# Mutating a minibinder against enterobactin synthase component D

A phenylalanine marks the site on our target, bacterial enterobactin synthase component D, lying in a nonpolar patch with charged side chains nearby.

Target: MTVDAPAAVYPDPPGGEPEFLREAGDIDIEAFGRRFAGHACRFDLSSYRDELFARHAIAFAPQLERAVPKRRSEFLAGRVCASRALARLGSAPATIPIGRDREPVWPDGVAASISHAGDRALCLAVPAADTLGLGVDIERPLDAQRAAEIRGIVVDADEQALIQAGFDDPAAGLAAVFSAKESLYKALFPQVRRLFGFEAMRLTQTGAQRLEFVCAEDLAAQVRRGQRYSAHYRFDADGGVLSLVWLPRPA

Starting binder, 94 residues: GYRRITVRATFPSPDSEDEDDLDEVIIELTLDEDDKPIGAEIRVGDVTIKVTDEEDARVVYKNPESVARRVHRFYYGDGDDDSEPTFEVTEEED

Predicted starting complex, target first:
């Protein structure tokens, strides 16, 4: 999986601390018959300092005044990935503020998604002209105890049966489904604009790098019961999960 | 009768413009007459998640704080589950 070990490494900014961002580089994910370009990195919380925002030219969002260093580190790493992903699109440099629903607010013409887990962050960005929604999610490996904690929350008995039939390791399968539901949630949120439960998107089929879902309730004008959605997923070498949902704009 | 245990997890909302905003995850556990967990209900905003399988309810009962952190992360966060919530536990008996 290319997101964990990018082929290219960006140099640190002049005068920056090389230890905060590691293994930073451009990534490309092939899914849904197209390419999704972005940027990924690792980051080191123990090397975080507030001055790194200025060094990376990322605005210190006012909401972060109340955030702990861990949240500030995740935000900084995510926004660096976003800034670099936008540059790949040819987008002018822009501040990416926090919206009223705590979502990143993207420049006009861009559809994008940020995710982080553990010490990793990434962002994918595409032109909005062909995209109604984009969601990406990365997760650390899910062991059996953590899988059991979320199983009854994320899936019902029929979905669990599909996971058991479709994956050699049911905990890994549950992690993939959980990640896919997160990516679905993020991709659909611009249309739905409210919270909706895990049961609103029911797993109907598993595949090698694809999961299929059906919407189980009317969530919005364009998100109706019976509509089908696909998620791309993959495992990295350490058992972590990446999922991606792309909602194309109708022709 | 049955007993109900309510775990109210209150999380800081550092990404909100309103400094008084708090994120809340409420876990209601139902125990039978032998104090065996038989169900759980998790509320976050307008969403209700029902846990009806007894094995899953037992897992929620065993570590409701971990469950609350995971649910909070899904809806309000994009990071690790080590937010610093305040927990309040109440009990009532039917």
């Amino acid at each position: 999986m290319t997101v964990d070990a990018p082929a290219a490494v960006y140099p640190d900014p002049p005068g920056g601390e090389p230890e905060f961002l590691r293994e930073a580089g451009d990534i490309d994910i092939e899914a849904f018959g197209r390419r999704f370009a972005g940027h990924a990195c690792r980051f080191d919380l123990s090397s975080y300092r507030d001055e790194l925002f200025a060094r990376h030219a990322i605005a210190f969002a006012p909401q972060l005044e109340r955030a702990v260093p861990k949240r500030r580190s995740e935000f900084l790493a995510g926004r660096v990935c976003a800034s670099r992903a936008l540059a790949r699109l040819g987008s002018a440099p822009a501040t990416i503020p926090i919206g009223r629903d705590r979502e990143p607010v993207w420049p006009d013409g861009v559809a994008a998604s940020i995710s982080h887990a553990g010490d990793r962050a990434l962002c994918l960005a595409v032109p909005a002209a062909d995209t109604l929604g984009l969601g990406v999610d990365i997760e650390r490996p899910l062991d059996a105890q953590r899988a059991a904690e979320i199983r009854g929350i994320v899936v019902d008995a029929d979905e669990q049966a599909l996971i058991q039939a479709g994956f050699d390791d049911p905990a890994a399968g549950l992690a993939a489904v959980f990640s896919a539901k997160e990516s679905l949630y993020k991709a659909l949120f611009p249309q739905v604009r409210r919270l909706f439960g895990f049961e609103a998107m029911r797993l109907t089929q598993t595949g090698a790098q694809r999961l299929e879902f059906v919407c189980a309730e009317d969530l919005a004008a364009q998100v109706r019961r019976g509509q089908r959605y696909s998620a791309h997923y993959r495992f990295d070498a350490d058992g972590g999960v990446l999922s991606l949902v792309w909602l194309p704009r109708p022709a | 009768g049955y007993r109900r245990i309510t775990v109210r997890a209150t999380f800081p909302s550092p990404d909100s413009e309103d400094e008084d905003d708090l994120d809340e995850v409420i876990i209601e556990l139902t125990l039978d007459e032998d104090d065996k967990p038989i169900g759980a209900e998790i509320r976050v905003g307008d969403v209700t998640i029902k846990v009806t399988d007894e094995e899953d309810a037992r897992v929620v009962y065993k570590n409701p704080e971990s469950v609350a952190r995971r649910v909070h992360r899904f809806y309000y966060g994009d990071g690790d589950d080590d937010s610093e919530p305040t927990f309040e536990v109440t009990e009532e008996e039917d």

Every structure and binding effect here is computed, not measured.

## I49V, E55Q, D56P and F74V

Problem: True or false: with I49V, E55Q, D56P and F74V, predicted binding falls below that of the starting design.

Solution: True, far below, so the start remains the running best. Originally, binder strand residue I49 touches target I153 and F198. In the binder's first helix, E55 grazes target R151 and D56 forms a salt bridge with it; in the second, F74 nestles against target aromatic rings. The candidate cannot be placed reliably, and no single mutation can be blamed.

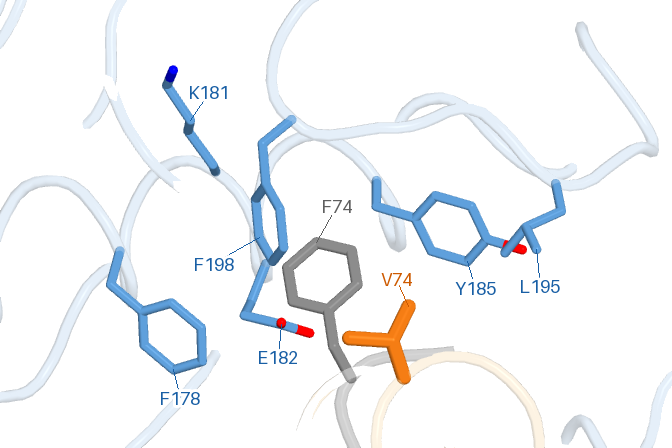
F74V near target F178, Y185 and F198, with the old side chain gray, the new orange and target residues blue. Throughout, dashed lines are the polar contacts of just the one model drawn; the description keeps to bonds found in a majority of the models.

## F74T

Problem: Should I prioritize F74T when choosing binders to make?

Solution: No; predicted binding falls sharply. Binder F74 lies against target F178, K181, E182, Y185 and F198. Small, polar threonine probably cannot fill that space, and no dependable complex emerges.

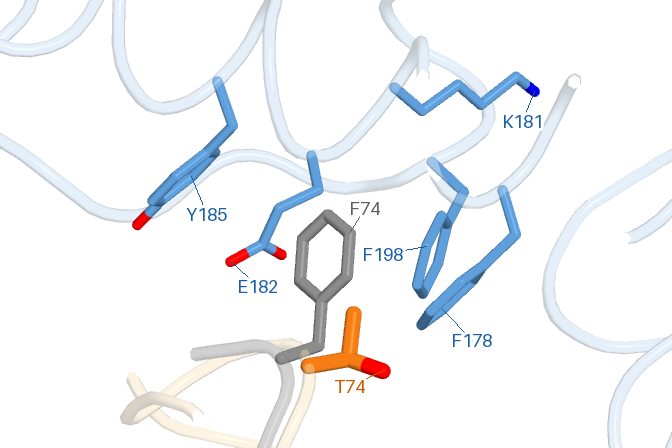
F74T overlaid on the earlier pose, near target F178, Y185 and F198.

## E55L

Problem: Is E55L predicted to make the better binder?

Solution: No, a far worse one. Binder E55 only brushes target R151, yet leucine leaves the binder's placement uncertain. So slight a contact does not explain the loss.

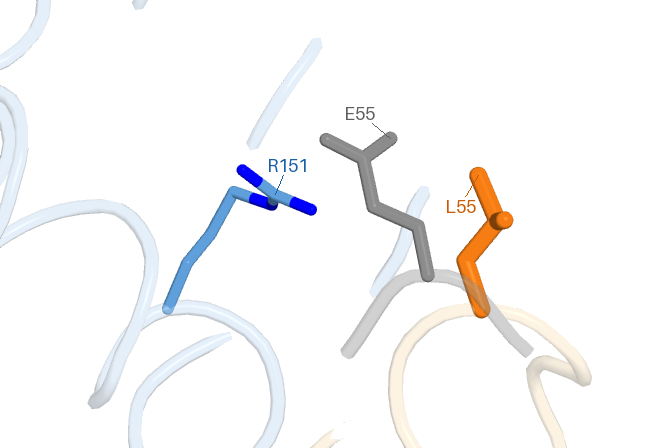
E55L beside target R151.

## D23E

Problem: True or false: with D23E, the binder is expected to bind less well than the running best.

Solution: True, much less well. This position on the binder's second strand keeps its salt bridge to target R102, but binder D15, S16 and R70 lose contacts with target R102, R66 and E139, respectively. The longer side chain may shift the binder.

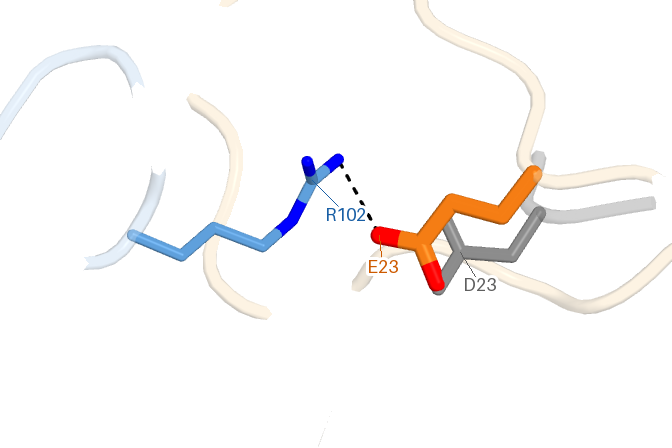
D23E beside target R102.

## E17R

Problem: Should I prioritize E17R?

Solution: There is no particular reason to; predicted binding is about unchanged, and E17 stays. This binder loop residue skims target Q63 and R66. Arginine rests against target P62 and Q63 and adds a backbone hydrogen bond with R66, without evident benefit.

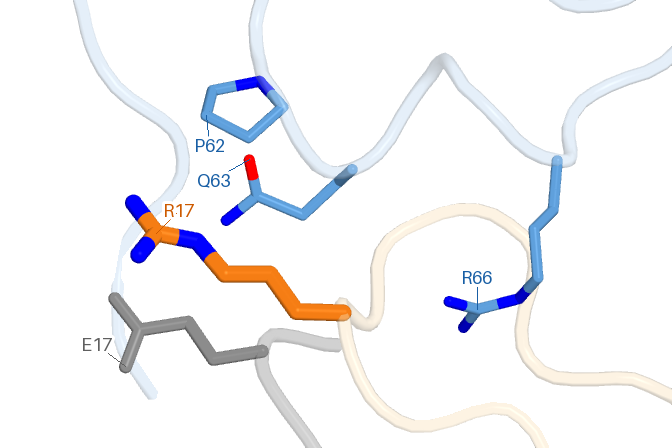
E17R with target P62, Q63 and R66.

## F74A

Problem: Is the F74A candidate predicted to be the better binder?

Solution: No, far worse. Alanine removes the ring that meets target F178, Y185 and F198, leaving no trustworthy arrangement. Since alanine is nonpolar, lost bulk is the likely problem it shares with threonine.

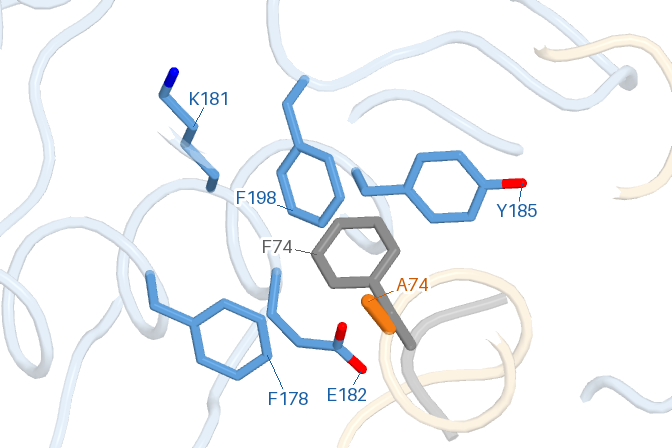
F74A overlaid on the earlier pose, near target F178, Y185 and F198.

## S16E

Problem: True or false: S16E weakens predicted binding.

Solution: True, greatly. Binder loop residue S16 makes a backbone hydrogen bond with target R66, while the candidate has no reliable placement. Glutamate might disturb the loop's shape, despite carrying a charge that complements arginine.

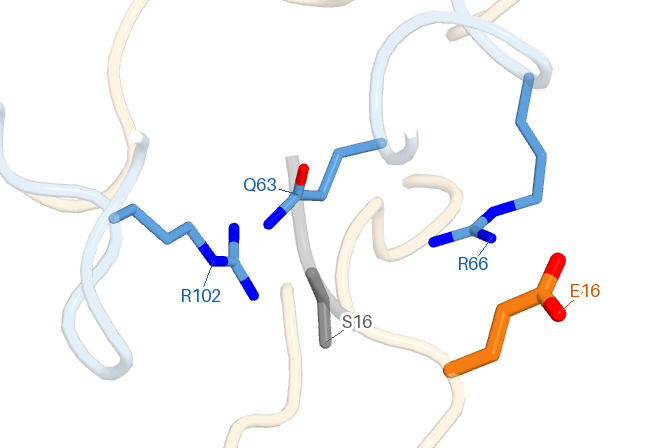
S16E overlaid on the earlier pose, near target Q63, R66 and R102.

## S13D

Problem: Does S13D deserve priority?

Solution: No; computed binding falls. This binder loop position trades a hydrogen bond to target R102 for a salt bridge. However, binder D15, V59 and D80 lose contacts with target R102, A148 and K70, respectively, which may outweigh the new pairing.

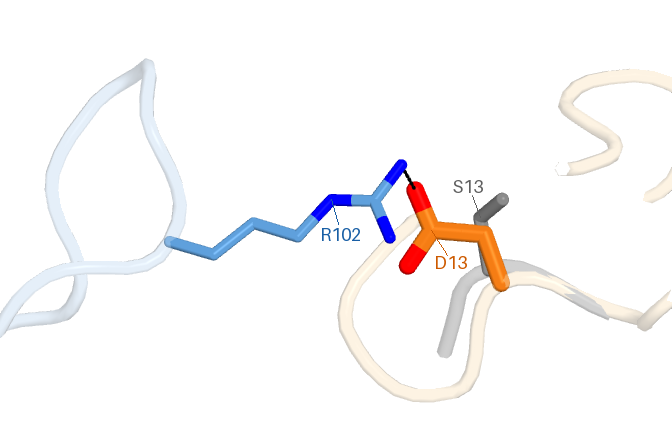
S13D beside target R102.

## Y76F

Problem: Is the Y76F candidate predicted to be the better binder?

Solution: Yes, and it becomes the running best. In the binder's second helix, Y76 hardly reaches target R102 and L195, whereas phenylalanine settles against R102. Removing the hydroxyl may let the ring sit better on the arginine. The gain comes even though binder D80 loses its bonds to target K70 and G118.

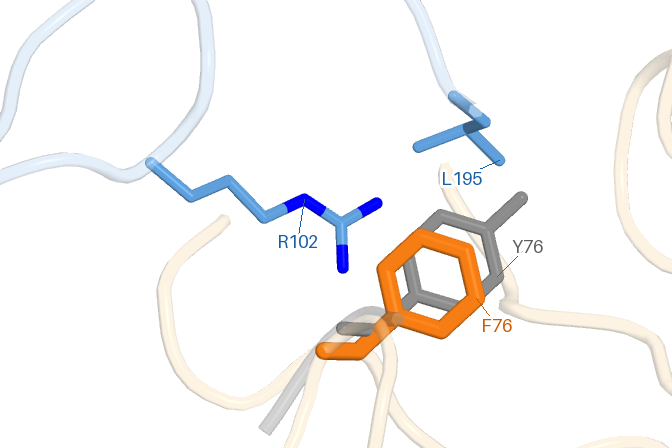
Y76F with target R102 and L195.

## S66D

Problem: True or false: adding S66D to the running best lowers predicted binding.

Solution: True, so S66 stays. This serine in the binder's second helix hydrogen-bonds to target E149. Aspartate puts a negative charge beside that glutamate, probably repelling it. Binder D15 and V51 also lose touch with target I98 and G152, respectively.

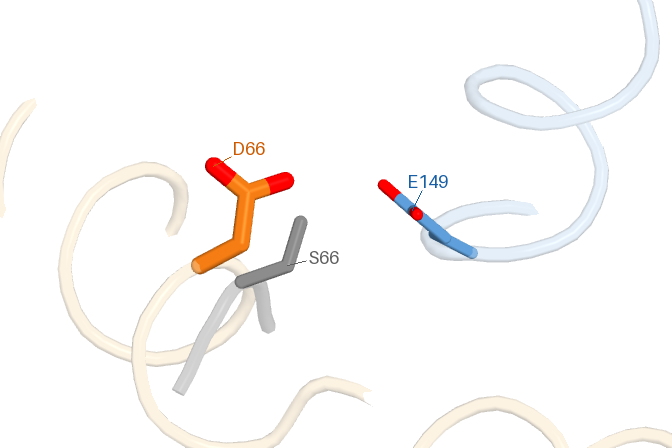
S66D beside target E149.

## D15E

Problem: Should I move D15E up my list?

Solution: Not especially; modelled binding is comparable, and the running best stands. Either acid in this binder loop forms a salt bridge with target R71 and touches I98, while glutamate exchanges contact with target R102 for Q63. The preserved charge pair may explain the tolerance.

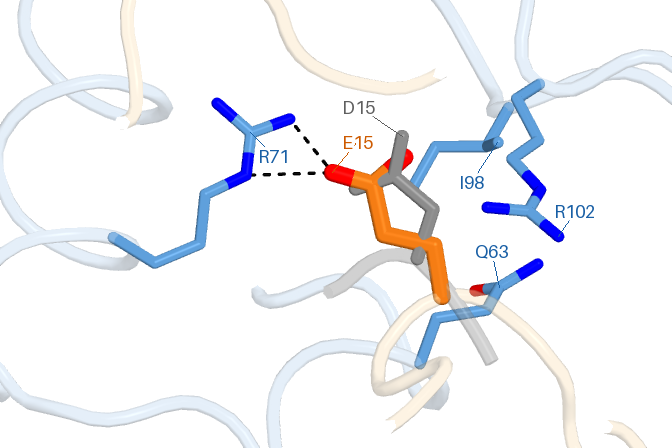
D15E with target Q63, R71, I98 and R102.

## E17H, V44E, F74H and D82L

Problem: Is the candidate with E17H, V44E, F74H and D82L predicted to bind better?

Solution: No, far worse, with no credible docking. Binder E17 has little contact to lose, and strand residue V44 merely grazes target L195. D82L removes a binder loop's charge partner for target K70, and F74H offers the target's aromatic patch a smaller, more polar ring. Earlier results make F74H a suspect, but its effect is not isolated.

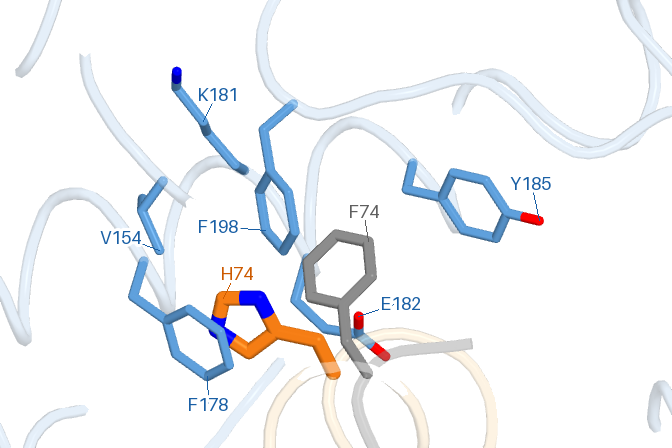
F74H overlaid on the earlier pose, near target F178, Y185 and F198.

## D56L

Problem: True or false: with D56L, expected binding no longer matches the running best.

Solution: True; it drops steeply. Binder D56 pairs with target R151 and lies against G152. Leucine cannot form that salt bridge, which plausibly explains why the complex becomes uncertain.

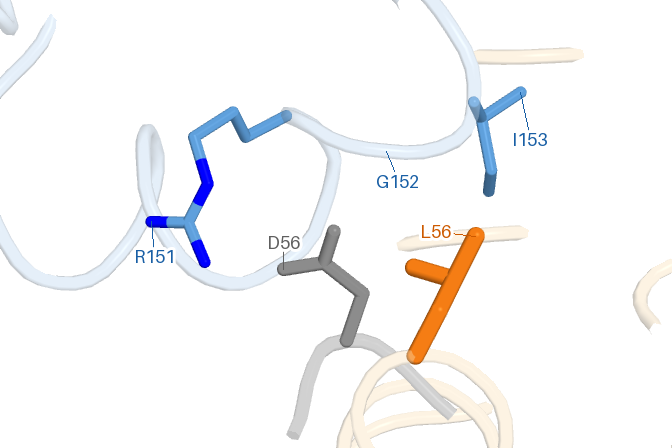
D56L with target R151, G152 and I153.

## E17Y, E19I, R70E and Y75H

Problem: Should I prioritize combining E17Y, E19I, R70E and Y75H?

Solution: No; predicted binding is much poorer. In the running best, binder E17 is peripheral, E19 forms a salt bridge with target R66, and R70 touches target I150. Binder Y75 leans on target Y185, L195 and F196 and hydrogen-bonds to the F196 backbone. Losing the acid or the tyrosine could be costly, but the mutations come together and yield no dependable structure.

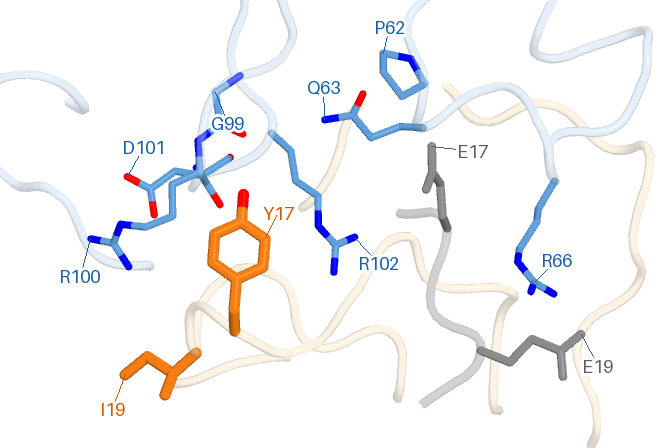
E17Y and E19I overlaid on the earlier pose, near target Q63, R66, R100 and R102.

## D15E, E17L, L29F and R70F

Problem: Is the candidate with D15E, E17L, L29F and R70F predicted to be the better binder?

Solution: Yes, and all four mutations are kept. Binder R70, in the second helix, touches target I150 but sits near the like-charged R146. Phenylalanine instead contacts target R146, I150, V154, F178 and F198, plausibly replacing repulsion with nonpolar packing.

Binder L17 reaches target R100, binder E15 keeps the salt bridge to target R71, and binder strand position 29 makes no lasting contact either way. Binder N63 and V71 lose contact with target E149 and I153, respectively. R70F is an appealing explanation, but the credit belongs to the group.

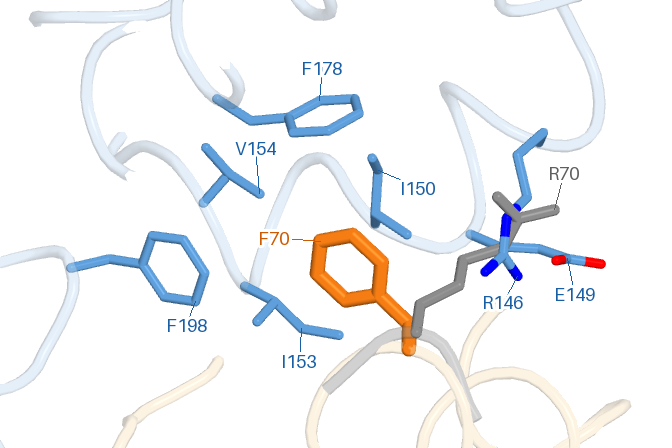
R70F with target R146, I150, V154, F178 and F198.

## The design with D15E, E17L, L29F, R70F and Y76F

The overall best carries these five mutations and is predicted to bind far better than the start, with a confidently modelled interface.

Final binder: GYRRITVRATFPSPESLDEDDLDEVIIEFTLDEDDKPIGAEIRVGDVTIKVTDEEDARVVYKNPESVARFVHRFYFGDGDDDSEPTFEVTEEED

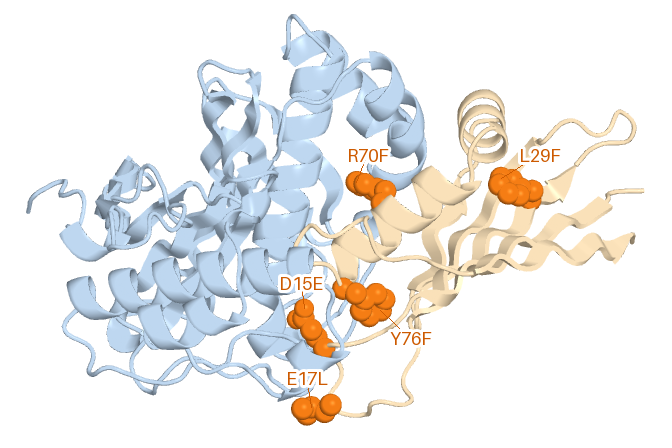
The final complex, with the target pale blue, the binder pale orange and side chains that differ from the start as orange spheres.

## What this target wants

The predictions favor an aromatic second helix on the binder: F74 against target Y185 and F198, Y75 along target L195 and F196, and F76 on target R102. Binder F70 extends this surface, although its support, like that for Y75, comes from contacts and combined mutations. Binder I42, V47 and I49 add nonpolar packing around target I153 and L195.

Around that core, the models favor binder acids facing target arginines: D56 for R151, D23 for R102, and either aspartate or glutamate at 15 for R71. They also favor keeping binder E55, for unclear reasons, while position 17 accepts varied side chains.

The predictions argue against shrinking binder F74, lengthening D23, placing leucine at 55 or 56, or turning S13, S16 or S66 into the acids tried here, even where a target arginine lies close by.